# Tuning a nanobody against a DUF5615 domain

A valine sits just after a proline, where a loop turns into a helix, and this small hydrophobic knob lay at the heart of the site our nanobody covered. The target was a DUF5615 domain-containing protein from Verrucomicrobiae, and the binder was a 116-residue VHH. Structures were computed, and every verdict on binding came from a prediction about the interface, with nothing measured.

Target sequence: MSELCLHLDEDAEAHALVRALRDRGVDVTTTSEEGLVEVSDEGQLDWAAAAGRVLLTYNAADFCRLHANRIQTGRHHAGIIVAEQQRLPVGELMRRVLRIRARLSAEVMRDRIEFLNRW

Starting nanobody: EVQLQASGGGLVQAGGSLRLSCAASRSLSEFLNFGWYRQAPGKQRELVASIDSDGDTYYPDSVKGRFAISRDNAENTVYLQMNSLKPEDTAVYYCNTLTWSVRDFWGQGTQVTVSS

In silico complex, binder last:
Amino acid sequence: MSELCLHLDEDAEAHALVRALRDRGVDVTTTSEEGLVEVSDEGQLDWAAAAGRVLLTYNAADFCRLHANRIQTGRHHAGIIVAEQQRLPVGELMRRVLRIRARLSAEVMRDRIEFLNRW
Amino acid sequence: EVQLQASGGGLVQAGGSLRLSCAASRSLSEFLNFGWYRQAPGKQRELVASIDSDGDTYYPDSVKGRFAISRDNAENTVYLQMNSLKPEDTAVYYCNTLTWSVRDFWGQGTQVTVSS
């Protein structure tokens, strides 16, 4: 069972969150650091899947659509976590991400979408 | 060891203002965020303001536009400015911080009483 590695979409890569995740030992990449700012949402998901990373995003509409399409067509992804567009305090965001990481492995997250407001 | 000292509570008439202070025993840069919580008798403790290391703030609708959180890194102090106070703001107010490892530390409470 492998621990989650995260890829943070451009809208989710606030410095406080990235630092807090890394200080907790979470393996994190960001869209900006990987040079992916010009890459489409589908390209982000593909990149994250190839890297074995669960994608964290605030863009529920686009990534729910991408998830549903992949399930329907037999395509795959490495997992998606959707955060609420209206900002949780960073501490609450961290608590929920860490709960997911504690309960779900990278293998379990494959082809799965999780919503932080349920954690 | 982290210590938080909250102060500035008191009795104020409705419509008035108070400023609460929370002095930290360490540099504010050692923390992910700071928050102010309140608890009225018979009620659950609720978050009323937070500020993170990026300076992003959060307020619930019940206080948005009336309360403002800020910090002074030079004084290792976080403030809560409370304006247009209402009797329902009466509570014990607590400051809280999280380390970068998401460990909680709490200050002792300070009583705010708003008379009608």

Numbering runs sequentially along each chain, without an antibody scheme. The valine was the target's Val90, and its helix continued through Gly91, Met94 and Arg95. A neighboring helix supplied His15, Ala16, Arg19, Ala20, Asp23 and Arg24. The nanobody's CDR1 and CDR3 bridged both helices, while CDR2 lay near their starting ends.

Each mutant was made from the best design so far, called the parent. All changes were to the binder.

## T57L/S101T

Thr57 in CDR2 only grazed the target's Arg87, and Ser101 in CDR3 only grazed its Arg24. On the prediction, I'd call T57L/S101T a winner for binding, and it became the parent.

Leu57 made no lasting contact, but Thr101 rested against the target's Asp23 and hydrogen-bonded to Arg24 through backbone. Threonine's extra methyl may have steadied the loop, although the two changes arrived together and neither can claim the credit.

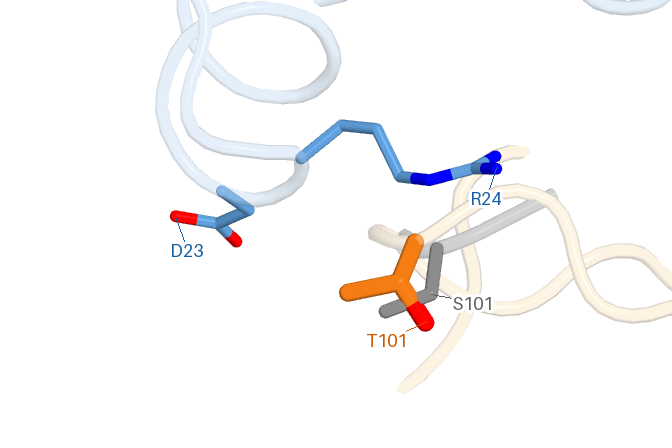
S101T beside the target's Asp23 and Arg24, with the old side chain in gray, the new one in orange and target residues in blue. Throughout, dashed lines are the polar contacts of just the one model drawn; the description keeps to bonds found in a majority of the models.

## W100Y

Trp100 in CDR3 lay along the target's Ala16, Arg19, Ala20 and Asp23. With tyrosine in its place, affinity was expected to rise, and the change was carried forward.

Tyr100 gave up Ala16 and kept the rest. Alanines leave a low patch on a helix, and the smaller ring may have fitted it more comfortably, with a hydroxyl suited to the charged rim.

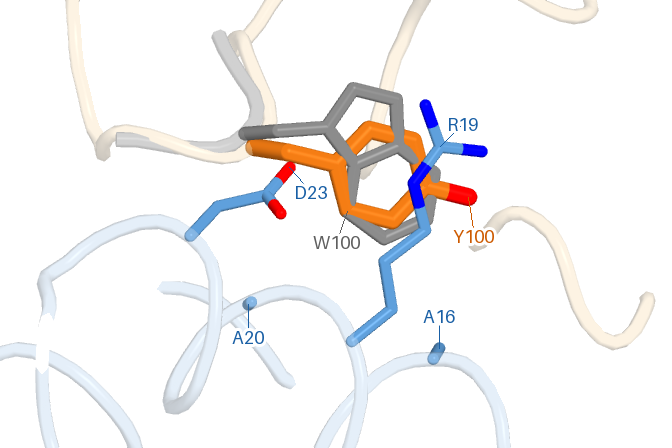
W100Y with the target's Ala16, Arg19, Ala20 and Asp23.

## Y58D

Tyr58 in CDR2 leaned on the target's Pro89. The Y58D mutant was predicted to bind far less tightly than the parent.

No reliable pose emerged. Aromatic rings stack well on proline, and a short, charged aspartate probably could not replace that surface.

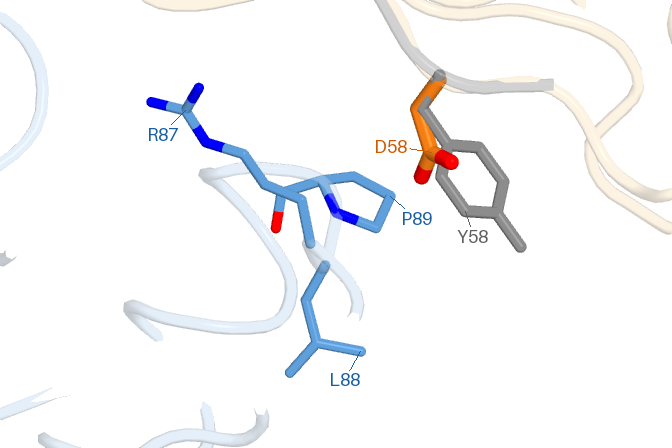
Y58D laid onto the parent's pose, with the target's Arg87, Leu88 and Pro89.

## L32Y

Leu32 in CDR1 spanned the two target helices, touching Ala16, Ala20 and Val90. In the model, L32Y behaved as a severely compromised binder.

The mutant could not be placed with confidence. The hydrophobic space between the helices seemed selective about shape, and a long, rigid ring may not have fitted.

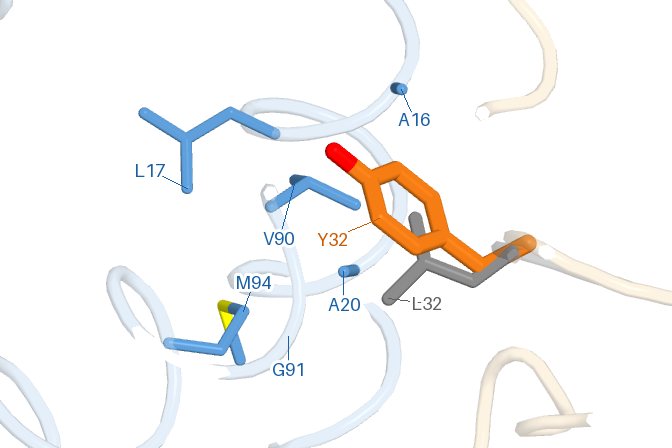
L32Y laid onto the parent's pose, with target residues including Ala16, Ala20 and Val90.

## Y58I

This change put a branched hydrocarbon in place of the CDR2 ring that covered the target's Pro89. I'd call Y58I a predicted loser for binding, though a milder one than Y58D.

Ile58 settled against the target's Arg87 and Leu88 instead. Hydrophobic bulk apparently preserved some fit, but it was no substitute for a flat ring on the proline.

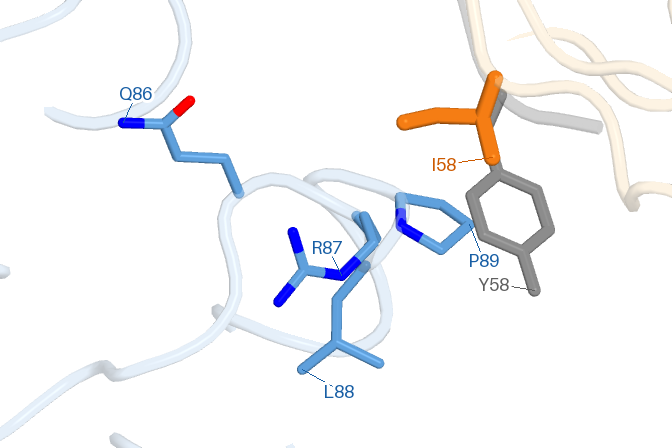
Y58I with the target's Gln86, Arg87, Leu88 and Pro89.

## Y100N

The parent's Tyr100 rested on the target's Arg19, Ala20 and Asp23. With asparagine there, computed affinity fell sharply.

The nanobody adopted a different pose, in which Asn100 had no stable partner. A small amide probably offered too little surface to hold CDR3 against the helix.

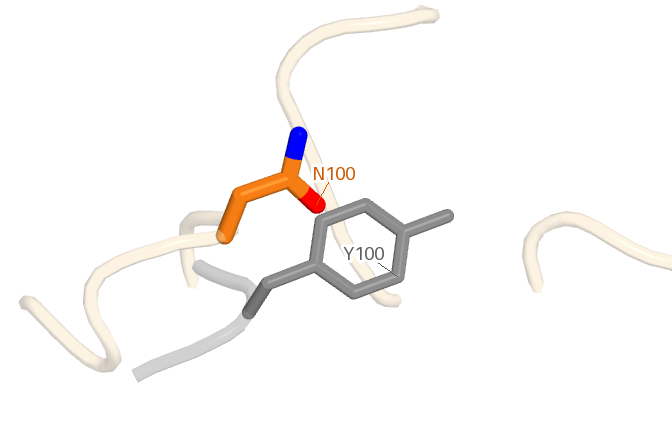
Y100N with the parent laid onto the mutant's pose and no target residue near enough to draw.

## D54R

Asp54 in CDR2 nestled against the target's His15 and Ala16 and hydrogen-bonded to their backbone. D54R was predicted to bind much more weakly than the parent.

The model found no convincing arrangement. The first turn of a helix exposes backbone NH groups and a partial positive charge, so aspartate was likely acting as a cap. Arginine had the opposite charge and no side-chain acceptor for those bonds.

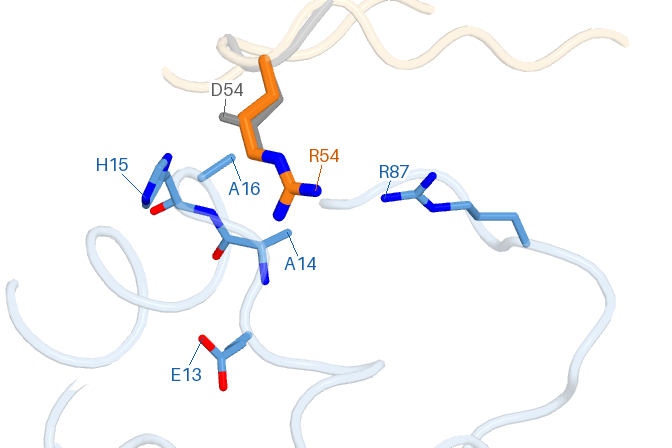
D54R laid onto the parent's pose, with target residues including His15, Ala16 and Arg87.

## L32V

Here the CDR1 leucine touching the target's Ala16, Ala20 and Val90 was shortened by one carbon. L32V came out of the calculation as a badly weakened binder.

Its pose was unresolved. Valine was still hydrophobic but may have been too short to bridge the helices. Together with L32Y, this suggested a narrow tolerance for size and shape.

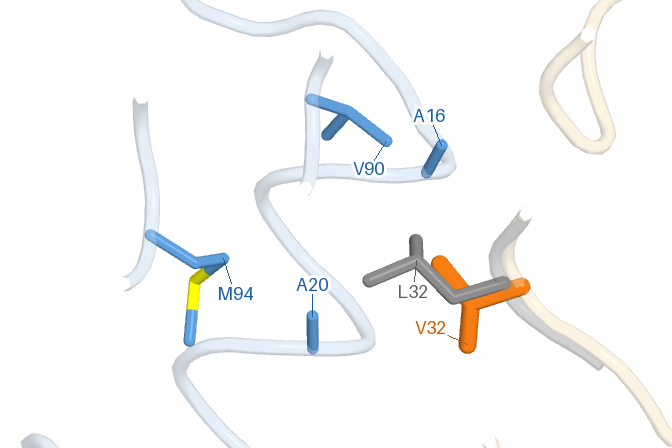
L32V laid onto the parent's pose, with the target's Ala16, Ala20, Val90 and Met94.

## Y100N/T101S

In CDR3, Tyr100 covered the target's Arg19, Ala20 and Asp23, while Thr101 met Asp23 and Arg24. I'd call Y100N/T101S a heavy loser for predicted binding.

The pose shifted, leaving Asn100 with a backbone hydrogen bond to Arg19 and Ser101 just brushing that residue. The binder's framework Tyr37 gained hydrogen bonds to the target's Glu92 and Arg95, but Leu32 lost its hydrophobic seat. The new polar contacts apparently could not pay for the lost packing. Y100N had done similar damage alone, so the serine's share was unclear.

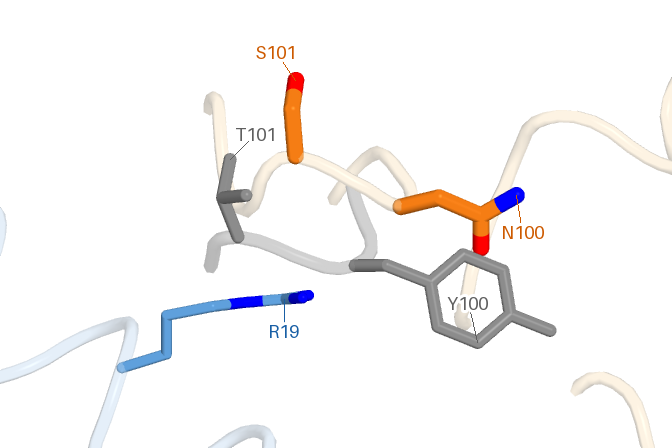
Y100N/T101S with the parent laid onto the mutant's pose, beside the target's Arg19.

## N33W

Asn33 in CDR1 sat against the target's Val90. With tryptophan at this position, affinity was expected to drop steeply.

No trustworthy complex was found. More hydrophobic surface beside a valine sounds attractive, but the binder's Leu32 and Asp52 already crowded around it, and the indole probably lacked room.

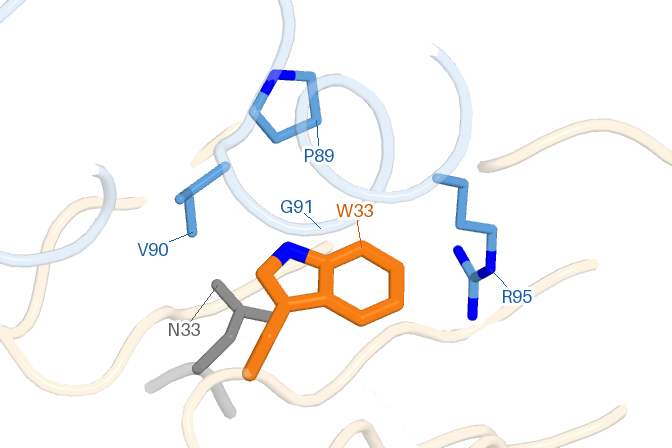
N33W with the target's Pro89, Val90, Gly91 and Arg95.

## Y100E

Glutamate replaced the CDR3 ring lying across the target's Arg19, Ala20 and Asp23. Y100E was predicted to hold the target far less tightly than the parent did.

The binder docked differently, and Glu100 formed no persistent contact. A salt bridge to Arg19 was conceivable, but Asp23 was also close, and the loss of aromatic packing likely mattered more than charge.

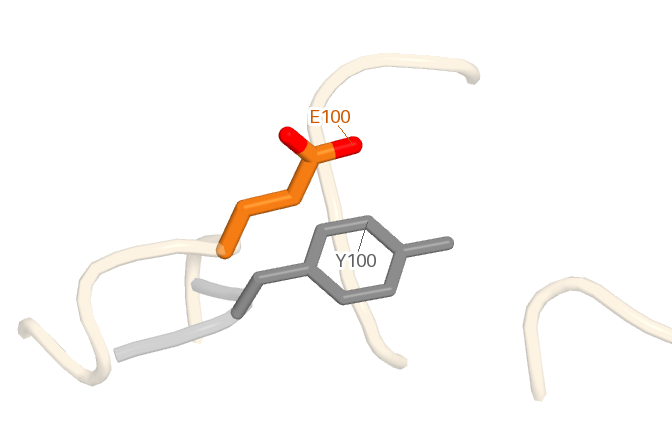
Y100E with the parent laid onto the mutant's pose and no target residue within drawing range.

## S53Y

Ser53 in CDR2 made only glancing contact with the target's Ala16. S53Y behaved in the model as a greatly impaired binder.

Its placement was uncertain. A light contact need not mean spare room, and a bulky ring here may have pushed the neighboring Asp54 away from the helix end.

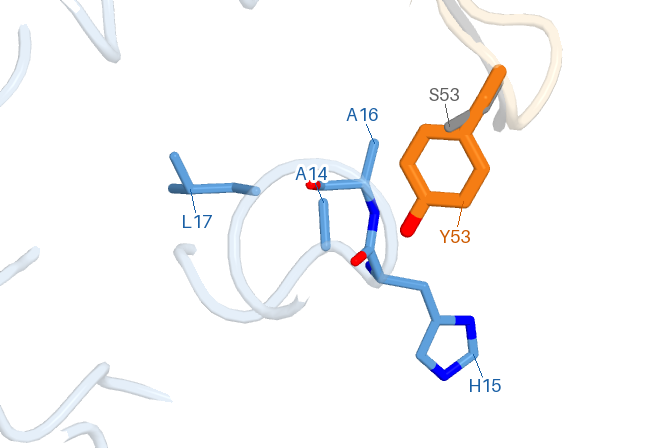
S53Y laid onto the parent's pose, with the target's Ala14, His15, Ala16 and Leu17.

## D54S

Serine took the place of the CDR2 aspartate bonded to the backbone of the target's His15 and Ala16. Going by the prediction, I'd call D54S a loser by a wide margin.

No dependable pose remained. Serine can cap helices, but it is shorter and uncharged. With arginine also disfavored, the position seemed to need the carboxylate's reach and charge.

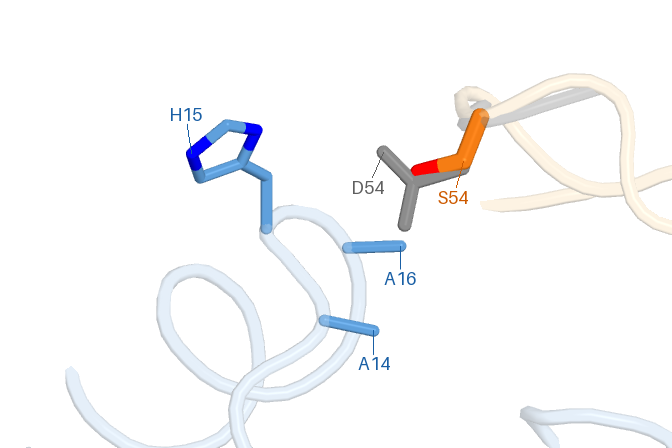
D54S laid onto the parent's pose, with the target's Ala14, His15 and Ala16.

## V102M

Val102 in CDR3 touched the target's Met94. With methionine there, predicted affinity rose, and this mutant became the parent.

Met102 kept Met94 and also reached the target's Gly91 and Arg24, while Thr101 stopped packing against Arg24. The longer, flexible chain probably filled space between the helices that valine had left open, helped by glycine's lack of a side chain.

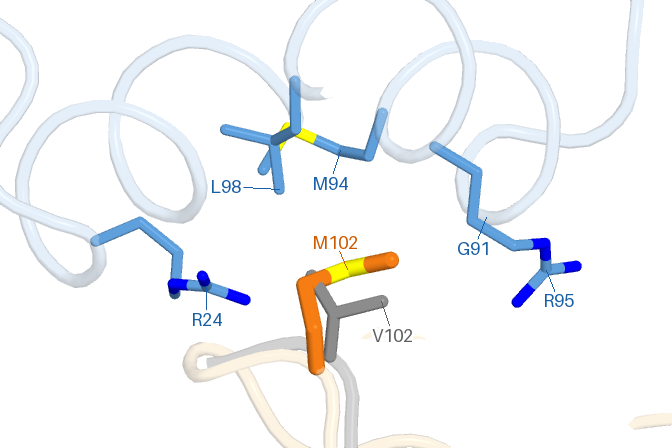
V102M with target residues including Arg24, Gly91 and Met94.

## Y100Q

Glutamine was tried in place of Tyr100, the CDR3 contact for the target's Arg19, Ala20 and Asp23. Y100Q was computed to bind much less tightly than the parent.

The model could not settle on a pose. Glutamine had more reach than asparagine but still no broad, flat face, which strengthened the case for a ring here.

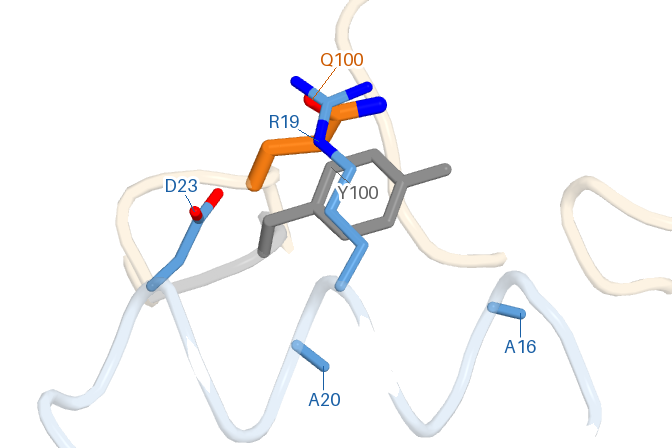
Y100Q laid onto the parent's pose, with the target's Ala16, Arg19, Ala20 and Asp23.

## S50T

Ser50 in CDR2 lay at the fringe of the target's Pro89. S50T behaved as a binder about equal to the parent in predicted affinity, and the parent was kept.

Thr50 likewise only skimmed the proline. The binder's Asn33 lost its contact with Val90, and its framework Leu47 lost Pro89, which suggested that those contacts were not individually essential.

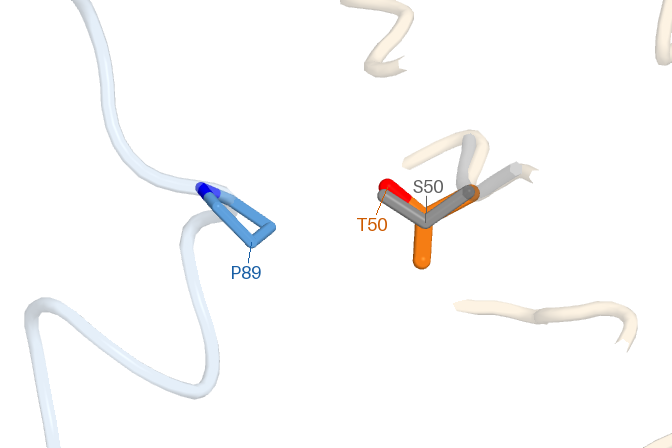
S50T beside the target's Pro89.

## D52N/Y58S

In CDR2, Asp52 rested on the target's Val90 and Tyr58 on its Pro89. I'd call D52N/Y58S a major predicted loss for binding.

There was no credible pose to inspect. Removing the ring at 58 had been costly before and could account for this, but Asn52 was never tested alone.

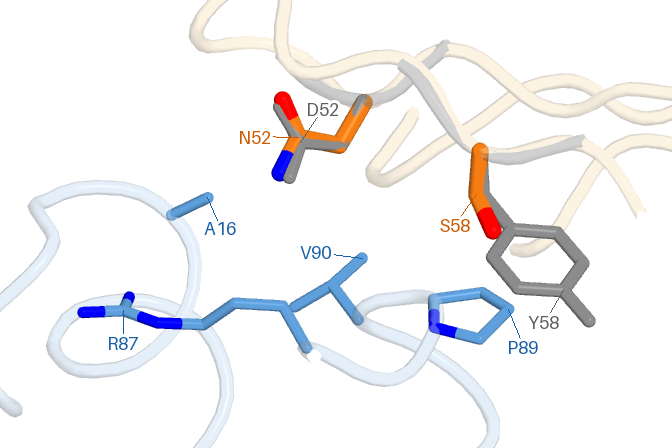
D52N/Y58S laid onto the parent's pose, with the target's Ala16, Arg87, Pro89 and Val90.

## T101Y

Thr101 in CDR3 sat against the target's Asp23 and kept a backbone hydrogen bond with Arg24. With tyrosine there, modelled affinity fell a long way.

The binder shifted, the bond disappeared, and Tyr101 hardly reached Asp23. Serine and threonine had both been accommodated here, so the loop probably needed something compact to lie close to the helix.

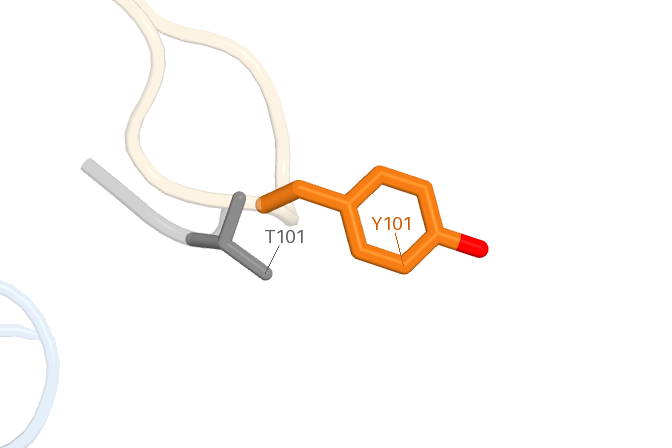
T101Y with the parent laid onto the mutant's pose and no target residue close enough to show.

## L32I/Y100W

Leu32 in CDR1 touched the target's Ala16, Ala20 and Val90, and Tyr100 in CDR3 touched Arg19, Ala20 and Asp23. L32I/Y100W was predicted to bind far more weakly than the parent.

No firm pose was obtained. Tryptophan had been workable in earlier designs, so suspicion fell on isoleucine, which branches close to the backbone as valine does. The pairing left that unproven, especially with Met102 now present.

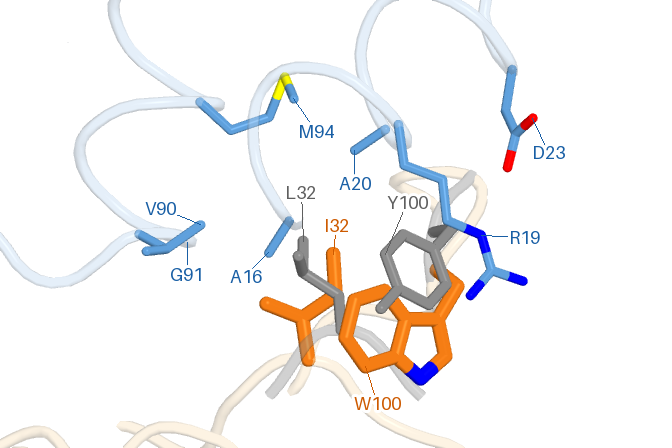
L32I/Y100W with target residues including Ala16, Arg19, Ala20, Asp23 and Val90.

## The final design

The best design carried T57L/W100Y/S101T/V102M. It was predicted to bind far better than the starting nanobody, with a confidently modelled interface.

Final nanobody: EVQLQASGGGLVQAGGSLRLSCAASRSLSEFLNFGWYRQAPGKQRELVASIDSDGDLYYPDSVKGRFAISRDNAENTVYLQMNSLKPEDTAVYYCNTLTYTMRDFWGQGTQVTVSS

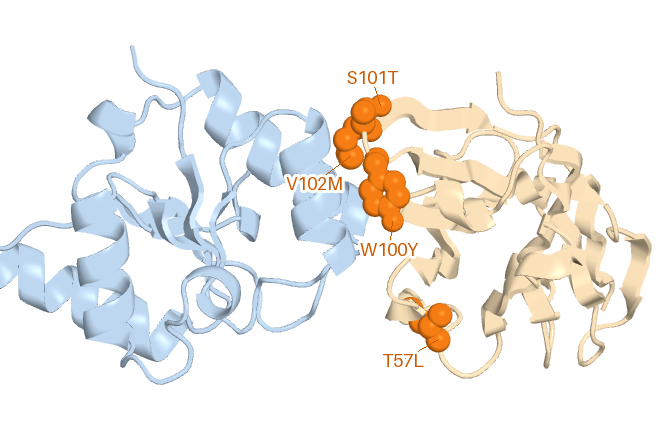
The final complex, with the target in pale blue, the binder in pale orange and the changed side chains as orange spheres.

## What this target wants

The predictions favored closely fitted packing across both helices. That meant leucine at binder position 32, bridging the target's Ala16, Ala20 and Val90, and a long, flexible methionine at 102, reaching Arg24, Gly91 and Met94. They favored aromatic rings at 58, on the target's Pro89, and at 100, over Arg19, Ala20 and Asp23, where tyrosine beat tryptophan.

The polar positions appeared equally specific. The models preferred aspartate at 54, bonded to the backbone of the target's His15 and Ala16, and a compact residue such as threonine at 101. Position 50 accepted serine or threonine, while the roles of Asp52 and Leu57 were never isolated.

The predictions argued against large rings at 33, 53 and 101, against trading either aromatic anchor for a polar side chain, and against replacing Leu32 or Asp54, even with something similar.